The starting design is a nanobody (VHH) modelled against a mostly helical face of an archaeal protein adenylyltransferase. Every structure and every change in binding described here comes from computation, and none has been measured.

Target sequence: MKTKSEVLKILETDFQFLRENFHVDKIGLFGSYARQEQSEKSDLDLLINFETTPDFIQLVELEGYLSDLLDIKVEILTSGGIKDRVRPNIMKDMEFVKVKSK

Starting nanobody: QVQLQESGGGLVQAGGSLRLSCAASGSISSIAIMGWYRQAPGKQRELVAVIHRRAERYADSVKGRFTISRDNAKNTVYLQMDSLRPEDTAVYYCNAKDTGESGNNYWGQGTQVTVSS

The two are predicted to dock like this:
Amino acid sequence: MKTKSEVLKILETDFQFLRENFHVDKIGLFGSYARQEQSEKSDLDLLINFETTPDFIQLVELEGYLSDLLDIKVEILTSGGIKDRVRPNIMKDMEFVKVKSK
Amino acid sequence: QVQLQESGGGLVQAGGSLRLSCAASGSISSIAIMGWYRQAPGKQRELVAVIHRRAERYADSVKGRFTISRDNAKNTVYLQMDSLRPEDTAVYYCNAKDTGESGNNYWGQGTQVTVSS
């Protein structure tokens, strides 16, 4: 079971590949992993902003790729997919992946 | 060079369940995404569910009622359909996508699902 810090570091290291191949602009970690309350059965919750709005197929491709990369089932939420009433709870725990200059 | 064979369709009463199967054969090593689409009479084919590795996504109309799963040892994808409604009546098609350079889509012949009220 990976820690919050391990997840963030892996995503940071892979960020340029994600930008170039999946058009990722920004990644935030929320949910149980962000609160360090995860169990072995916990999904990894990621909020991902894209340069262009992805379709269903693009999202499932990225989820599959990230799940293998992290060895955790990944669930992606897009910014447009956040309902107003749940947004404060999601943003409260949010920790963003640091983007390195390349 | 990929063949898809669906099975499990049929007639069922509303509220009932069906399990669809799709066996893949041929040059399947580059197949990454598999899924189910459906087409009702007079309507366009619509996505129902897709699976890629451990990731799954569902159309809103079936979320919570349908479950997609994959058995890699058998190269088979399943669609468990629970709480069926007359609106689910359609021909269901298995789809496989090659994520290689070709980008090919492969389709099965379809299996009829009919939900009586």

Residues are numbered sequentially along each chain, not by an antibody scheme. The nanobody's CDR2 lies along a target helix, with Val50, His52 and Ala55 against the stretch from the target's Ile57 to Gly64, while its Arg53, Arg54 and Arg57 pair with acidic side chains. Ile33 in CDR1, Leu47 in the framework and Lys97 in CDR3 complete the site. Mutations are always in the binder, and the residues they contact belong to the target. Each variant is built on the running best and compared with it.

The first variant combines I33L, R54K and R57M. The binder's Ile33 packs on Glu61. Its Arg54 forms salt bridges with Asp68 and Asp71 and a hydrogen bond to the Ser67 backbone, and its Arg57 lies across Phe56, Leu59 and Val60, pairing with Glu63 and bonding to the Ile76 backbone. The predicted loss is large, and no reliable pose emerges. Methionine can mimic arginine's nonpolar stem but not its charged tip, which may contribute.

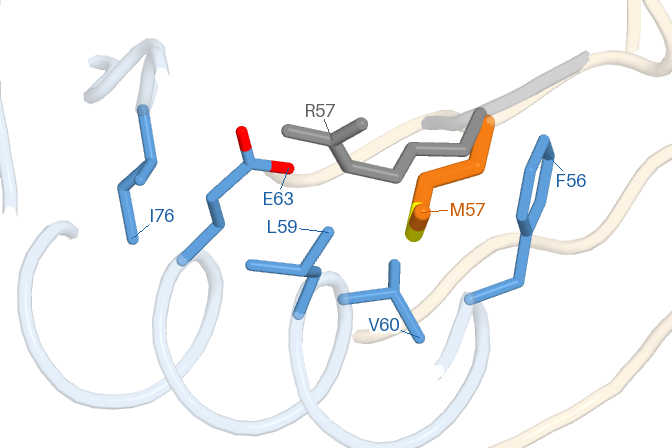
R57M overlaid on the earlier pose near the target's Glu63 and Ile76, with the old side chain gray, the new one orange and target residues blue. Dashes in these pictures mark polar contacts in a single prediction; the discussion ignores those that don't recur across predictions.

R57T and K97R replace the arginine that pairs with Glu63 and the CDR3 lysine resting on the target's Ile57. This is expected to reduce affinity sharply, and the binder's placement becomes uncertain. K97R keeps its charge, whereas threonine is neutral and probably too short to reach the target's Glu63 or Ile76.

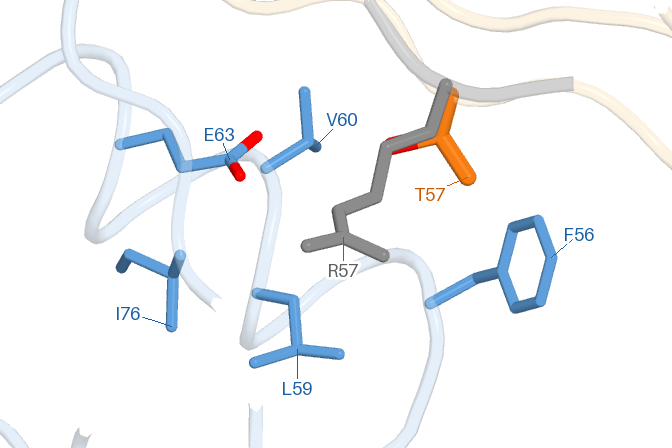
R57T overlaid on the earlier pose, with the target's Val60, Glu63 and Ile76.

A55S, R57L and T99N change the binder's Ala55 and Arg57, both in contact with Glu63, and Thr99 in CDR3, which has no steady partner. Binding is predicted to weaken greatly, with no dependable pose. Leucine offers only nonpolar packing, so this result too suggests that the arginine's polar bonds matter.

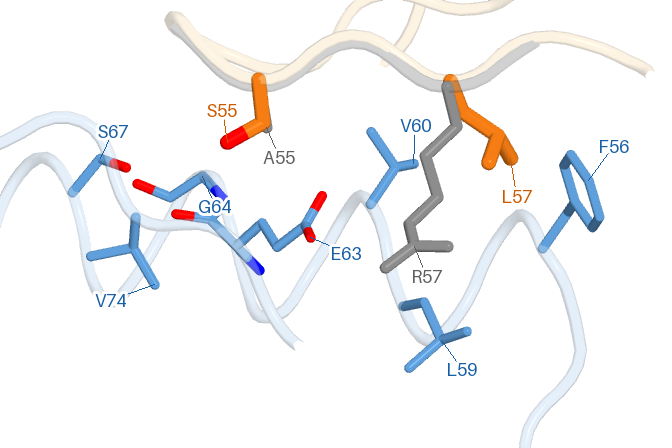
R57L and A55S overlaid on the earlier pose beside the target's Leu59, Val60 and Glu63.

Next come H52V, A55N and Y58A. The binder's His52 covers Val60, Glu61 and Gly64, Ala55 meets Glu63, and Tyr58 grazes Phe56. A large predicted loss follows, and the complex cannot be placed with confidence. Valine may fail to cover the patch beneath the ring, or asparagine may crowd the helix.

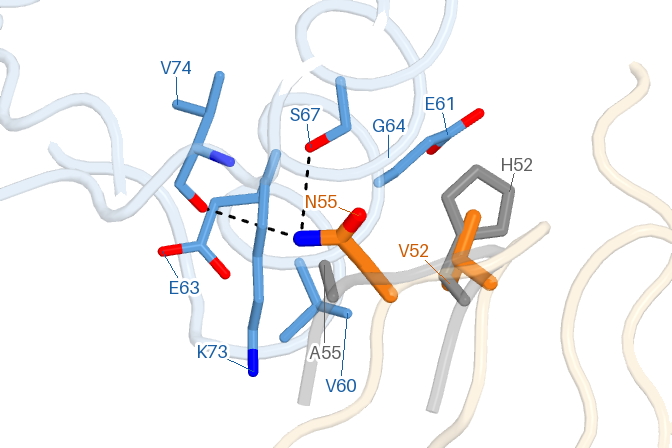
A55N and H52V with the target's Val60, Glu61, Glu63 and Gly64.

H52F and A59T, both in CDR2, replace that same histidine and an alanine that only brushes the target's Phe56. The pair is expected to enhance affinity and becomes the running best. Phe52 covers Val60, Glu61 and Gly64 as before, and Thr59 stays marginal. Glycine leaves an open spot on a helix, and a more hydrophobic ring plausibly suits that spot and the adjacent valine, though the two mutations are not separated here.

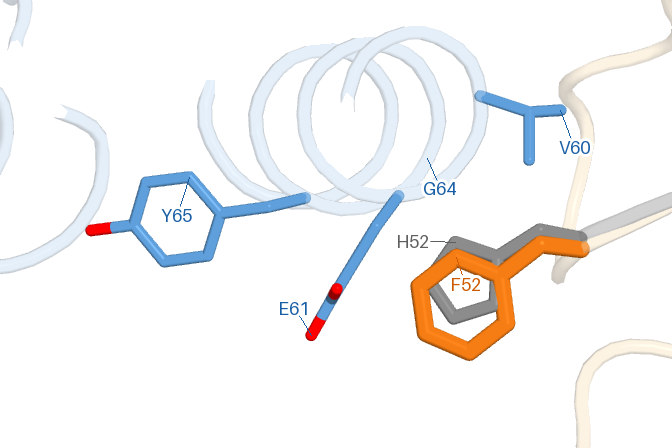
H52F against the target's Val60, Glu61, Gly64 and Tyr65.

R57N, Y58F and T59N alter the binder's link to Glu63 and Ile76, along with two neighbours that skim Phe56. The variant is predicted to weaken binding severely and has no trustworthy pose. Asparagine can donate hydrogen bonds, but likely lacks the reach and charge to stand in for arginine.

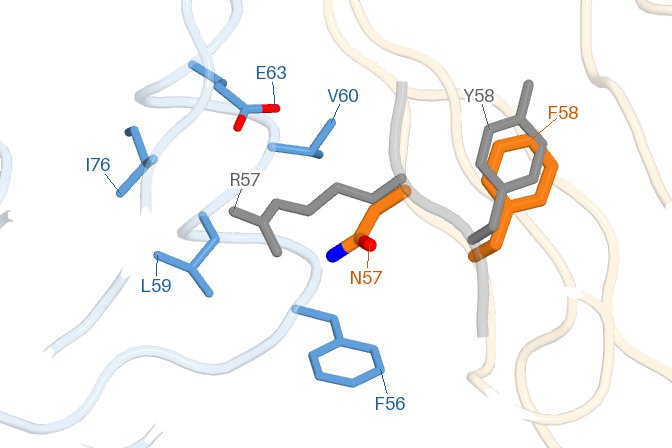
R57N and Y58F near the target's Phe56, Leu59, Glu63 and Ile76.

In R53E with K97L, the binder exchanges Arg53, which packs on Gly64 and pairs with Asp68, and Lys97, which touches Ile57. Predicted affinity falls steeply, and the model settles on no clear arrangement. A glutamate facing the target's Asp68 would turn attraction into repulsion.

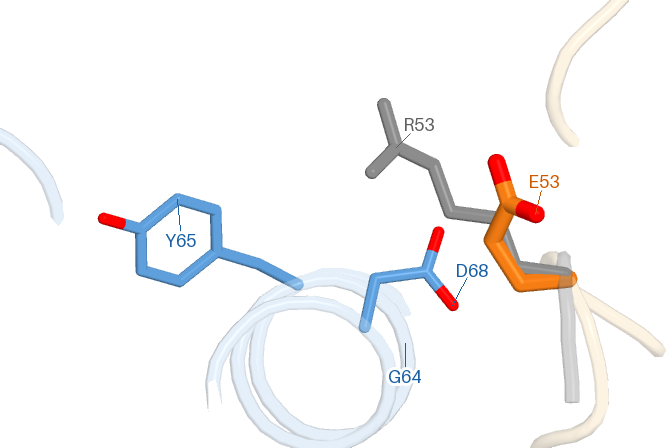
R53E overlaid on the earlier pose by the target's Gly64, Tyr65 and Asp68.

Another variant joins R53E, at the Asp68 salt bridge, with A55W, where alanine sits against Glu63. It is expected to reduce affinity greatly, again without a reliable pose. The charge reversal is a shared suspect, and tryptophan may also be too bulky so near the helix.

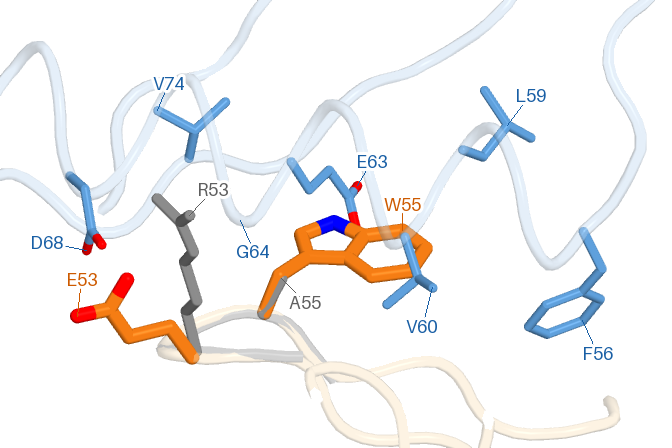
A55W and R53E overlaid on the earlier pose, with the target's Val60, Glu63 and Asp68.

I33Y and T59F put rings in place of the binder's Ile33, now packed on Val60 and Glu61, and Thr59, at the fringe of Phe56. The result is a large predicted loss, although a pose survives. Tyr33 touches the target's Ile57 instead of the earlier partners, the binder's Val50 also picks up Ile57, and Phe59 remains peripheral. Tyrosine may not fit the space that isoleucine fills.

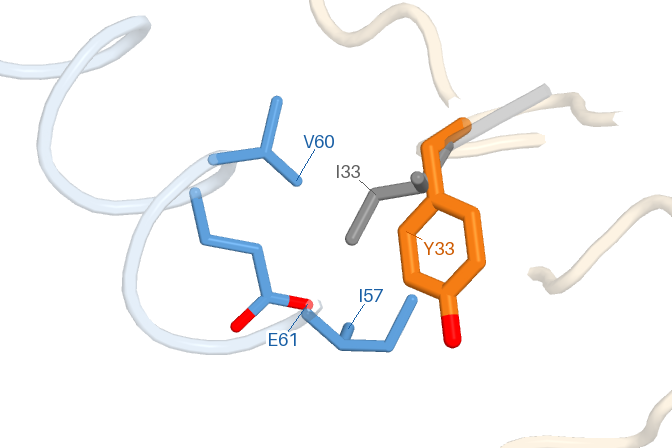
I33Y among the target's Ile57, Val60 and Glu61.

F52S and R53K change the binder's ring over Val60, Glu61 and Gly64 and the adjacent arginine that pairs with Asp68. Binding is predicted to weaken drastically, leaving the pose unresolved. Lysine preserves the charge, so the likelier cause is serine leaving the helix surface uncovered.

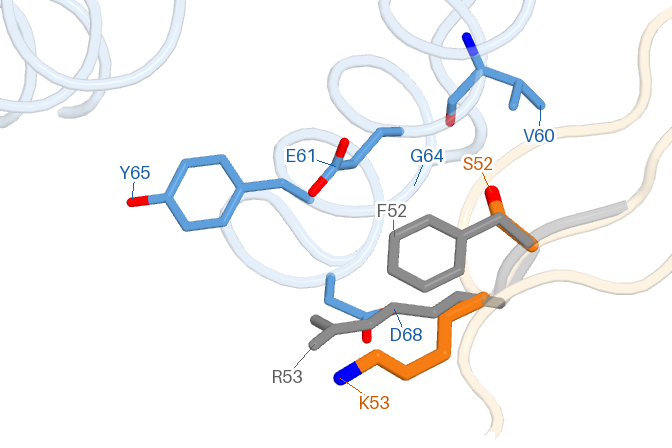
F52S and R53K overlaid on the earlier pose along the target's Val60, Gly64 and Asp68.

With V50F and R54H, the binder swaps a valine packed on Phe56 and Val60 and the arginine spanning Ser67, Asp68 and Asp71. The predicted loss is severe, and no convincing complex forms. Histidine is shorter and mostly neutral, a poor match for aspartates, while phenylalanine may overfill the valine's place.

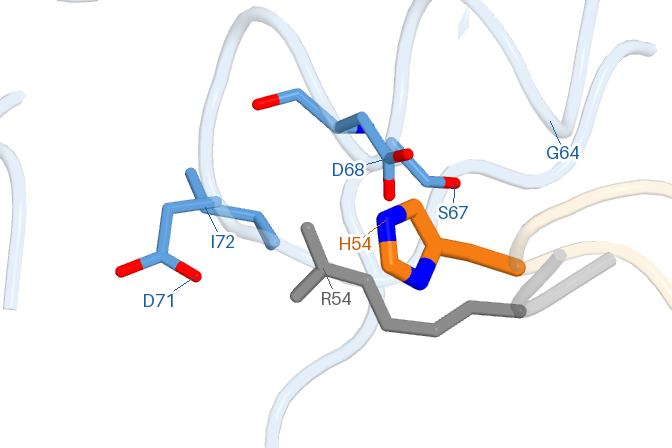
R54H overlaid on the earlier pose near the target's Ser67, Asp68 and Asp71.

R54N and T59Q again replace the arginine serving Asp68 and Asp71, plus the threonine skirting Phe56. They are expected to reduce affinity, though the pose holds. Asn54 makes a backbone hydrogen bond with the target's Lys73, and Gln59 stays marginal. The binder's Val50 and Arg57 both leave Phe56, and Val50 gains Ile57. The new bond apparently does not repay the missing salt bridges.

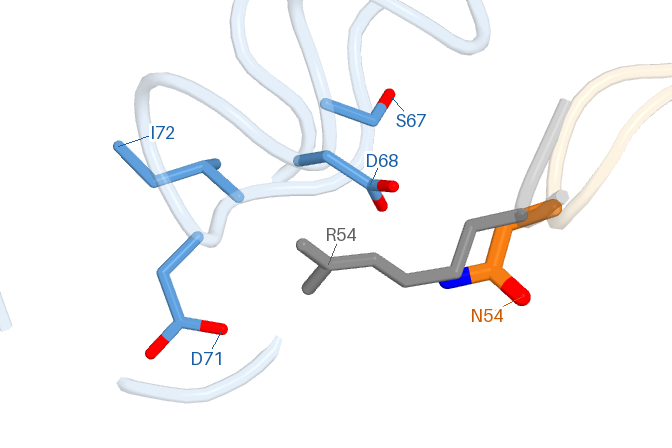
R54N beside the target's Ser67, Asp68, Asp71 and Ile72.

R54Y and A55V act on neighbouring binder residues, one paired with the aspartates and one packed on Glu63. The variant is predicted to weaken binding greatly, and its placement is unreliable. Tyrosine brings no positive charge to the acidic patch, and branched valine may press on the helix.

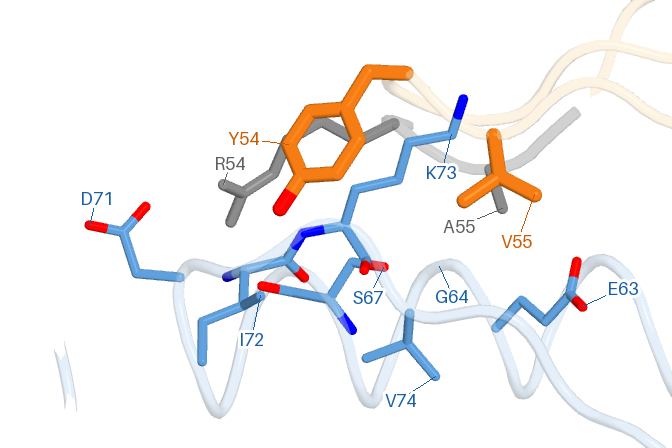
R54Y and A55V with the target's Glu63, Ser67, Asp71 and Lys73.

F52H restores the original ring over Val60, Glu61 and Gly64, while K97S shortens the lysine on the target's Ile57. Together they give a predicted loss. His52 keeps the same partners, Ser97 has no steady contact, and the binder's Val50 gains Ile57. Either the more polar ring or the missing lysine contact could be responsible.

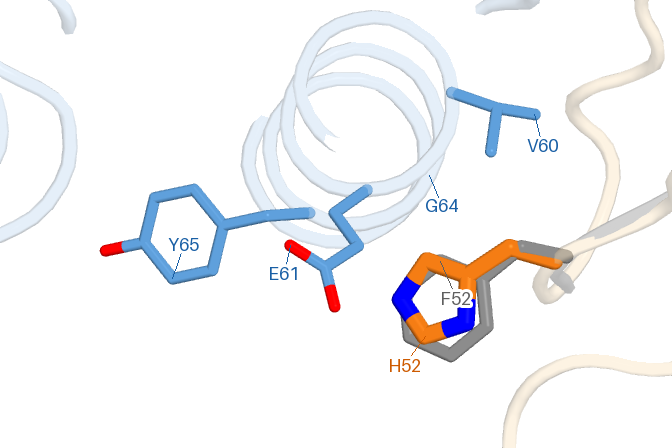
F52H over the target's Val60, Glu61, Gly64 and Tyr65.

R53K and T59P change the binder's arginine on Gly64 and Asp68 and its threonine at the edge of Phe56. This variant is predicted to strengthen binding, and both mutations are carried forward. Lys53 keeps the packing and the salt bridge, while Pro59 touches only lightly. The binder's Val50 loses Phe56 and its Arg57 loses Val60, so the contacts do not explain the gain, though proline might stiffen the backbone. The result does make F52S the stronger suspect in the earlier pairing with R53K.

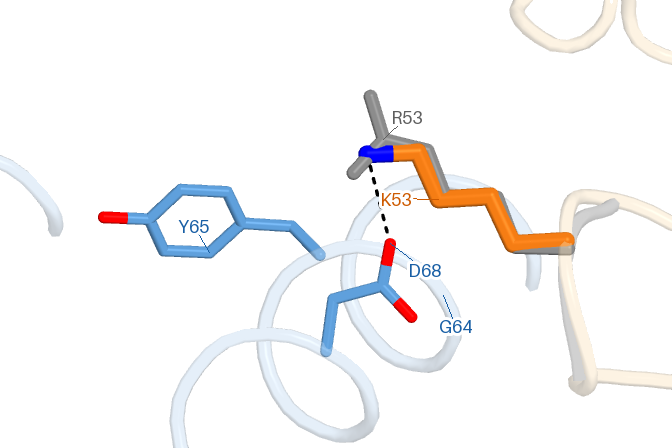
R53K next to the target's Gly64, Tyr65 and Asp68.

F52D and R54E introduce acids at the binder's ring over Val60, Glu61 and Gly64 and at its arginine paired with Asp68 and Asp71. Expected affinity drops sharply, and no pose is well supported. Both carboxylates would face an already negative surface and are probably repelled.

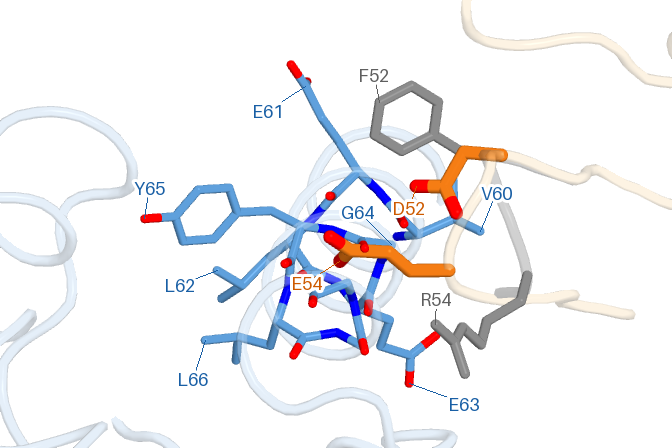
R54E and F52D overlaid on the earlier pose along the target's Val60, Glu61, Ser67 and Asp68.

I28L, F52H and E101Y touch all three CDRs. The binder's Ile28 and Glu101 have no steady partners, while Phe52 covers Val60, Glu61 and Gly64. The combination is expected to reduce affinity. His52 keeps Val60 and Glu61 but loses Gly64, and neither Leu28 nor Tyr101 engages the target. Since the contact change is at position 52, this supports a preference for phenylalanine there.

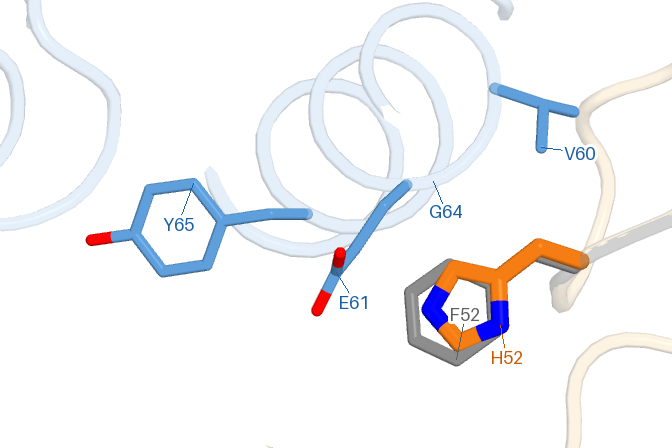
F52H with the target's Val60, Glu61, Gly64 and Tyr65.

R54S, R57F and Y58N replace the binder's arginine at Asp68 and Asp71, its arginine at Glu63 and Ile76, and the tyrosine grazing Phe56. The outcome is a large predicted loss with no credible pose. Neither serine nor phenylalanine can form a salt bridge, so much of the charge complementarity presumably disappears.

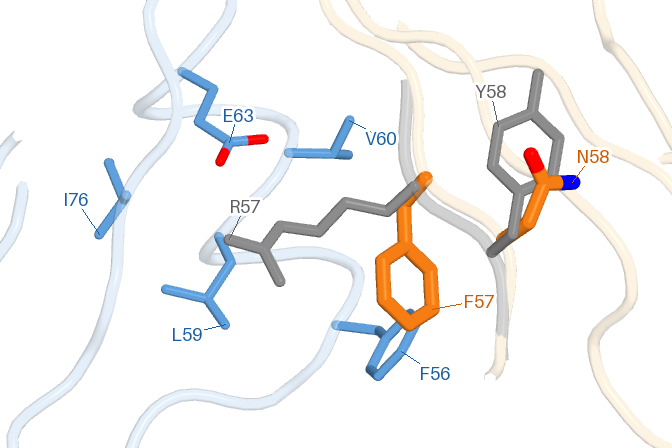
R57F and Y58N overlaid on the earlier pose near the target's Phe56, Leu59, Glu63 and Ile76.

T99G, G100A and E101Y rework a stretch of CDR3 where Thr99 just brushes Glu61 and Gly100 and Glu101 make no steady contact. They bring a predicted gain and give the new running best. Ala100 packs on the target's Ile57, Gln58 and Glu61, with a backbone hydrogen bond to Glu61, and Tyr101 packs on His23 and Gln58. Gly99 stays marginal. The binder's Ile33 and Leu47 gain Ile57, while its Arg57 loses packing on Phe56 and Glu63 but keeps the salt bridge. Tyr101 found no partner in the earlier variant, so the neighbouring mutations may let the loop settle against the target.

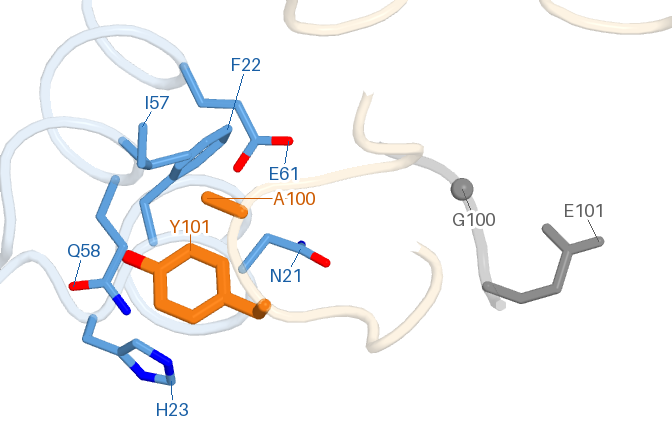
E101Y and G100A near the target's His23, Ile57, Gln58 and Glu61, with the old binder overlaid on the new pose.

The best design overall carries H52F, R53K, A59P, T99G, G100A and E101Y. Its modelled interface is confident, and it is predicted to bind far more strongly than the start.

Final nanobody: QVQLQESGGGLVQAGGSLRLSCAASGSISSIAIMGWYRQAPGKQRELVAVIFKRAERYPDSVKGRFTISRDNAKNTVYLQMDSLRPEDTAVYYCNAKDGAYSGNNYWGQGTQVTVSS

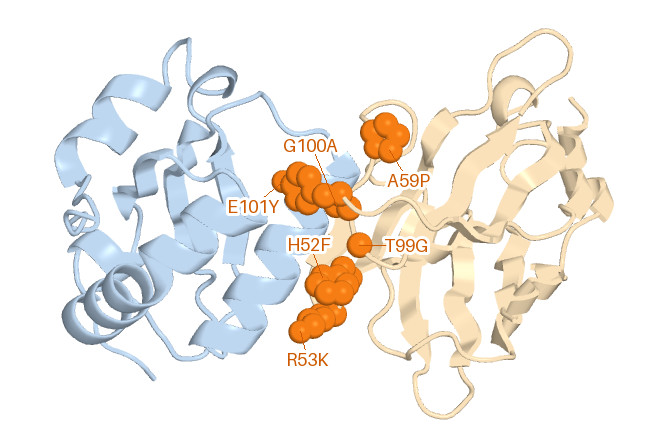
The final complex, with the target pale blue, the binder pale orange and side chains that differ from the start as orange spheres.

Against this target, the predictions favor long, positive side chains in CDR2 facing the acidic residues: Lys53 or Arg53 for Asp68, Arg54 for Asp68 and Asp71, and Arg57 for Glu63 and the Ile76 backbone. Every variant replacing Arg54 or Arg57 is a predicted loss, although each also carries other mutations. Between these charges, they favor a hydrophobic ring at binder position 52, over the target's Val60 and Gly64. The binder's Ile33, Leu47, Val50 and Lys97 supply packing around the target's Ile57, and a CDR3 with Gly99, Ala100 and Tyr101 extends the site to Gln58 and His23.

The changes to avoid, as far as these combined mutations can show, are acids at binder positions 52 to 54, small side chains at 52, neutral replacements for Arg54 or Arg57, and added bulk at 33, 50 or 55.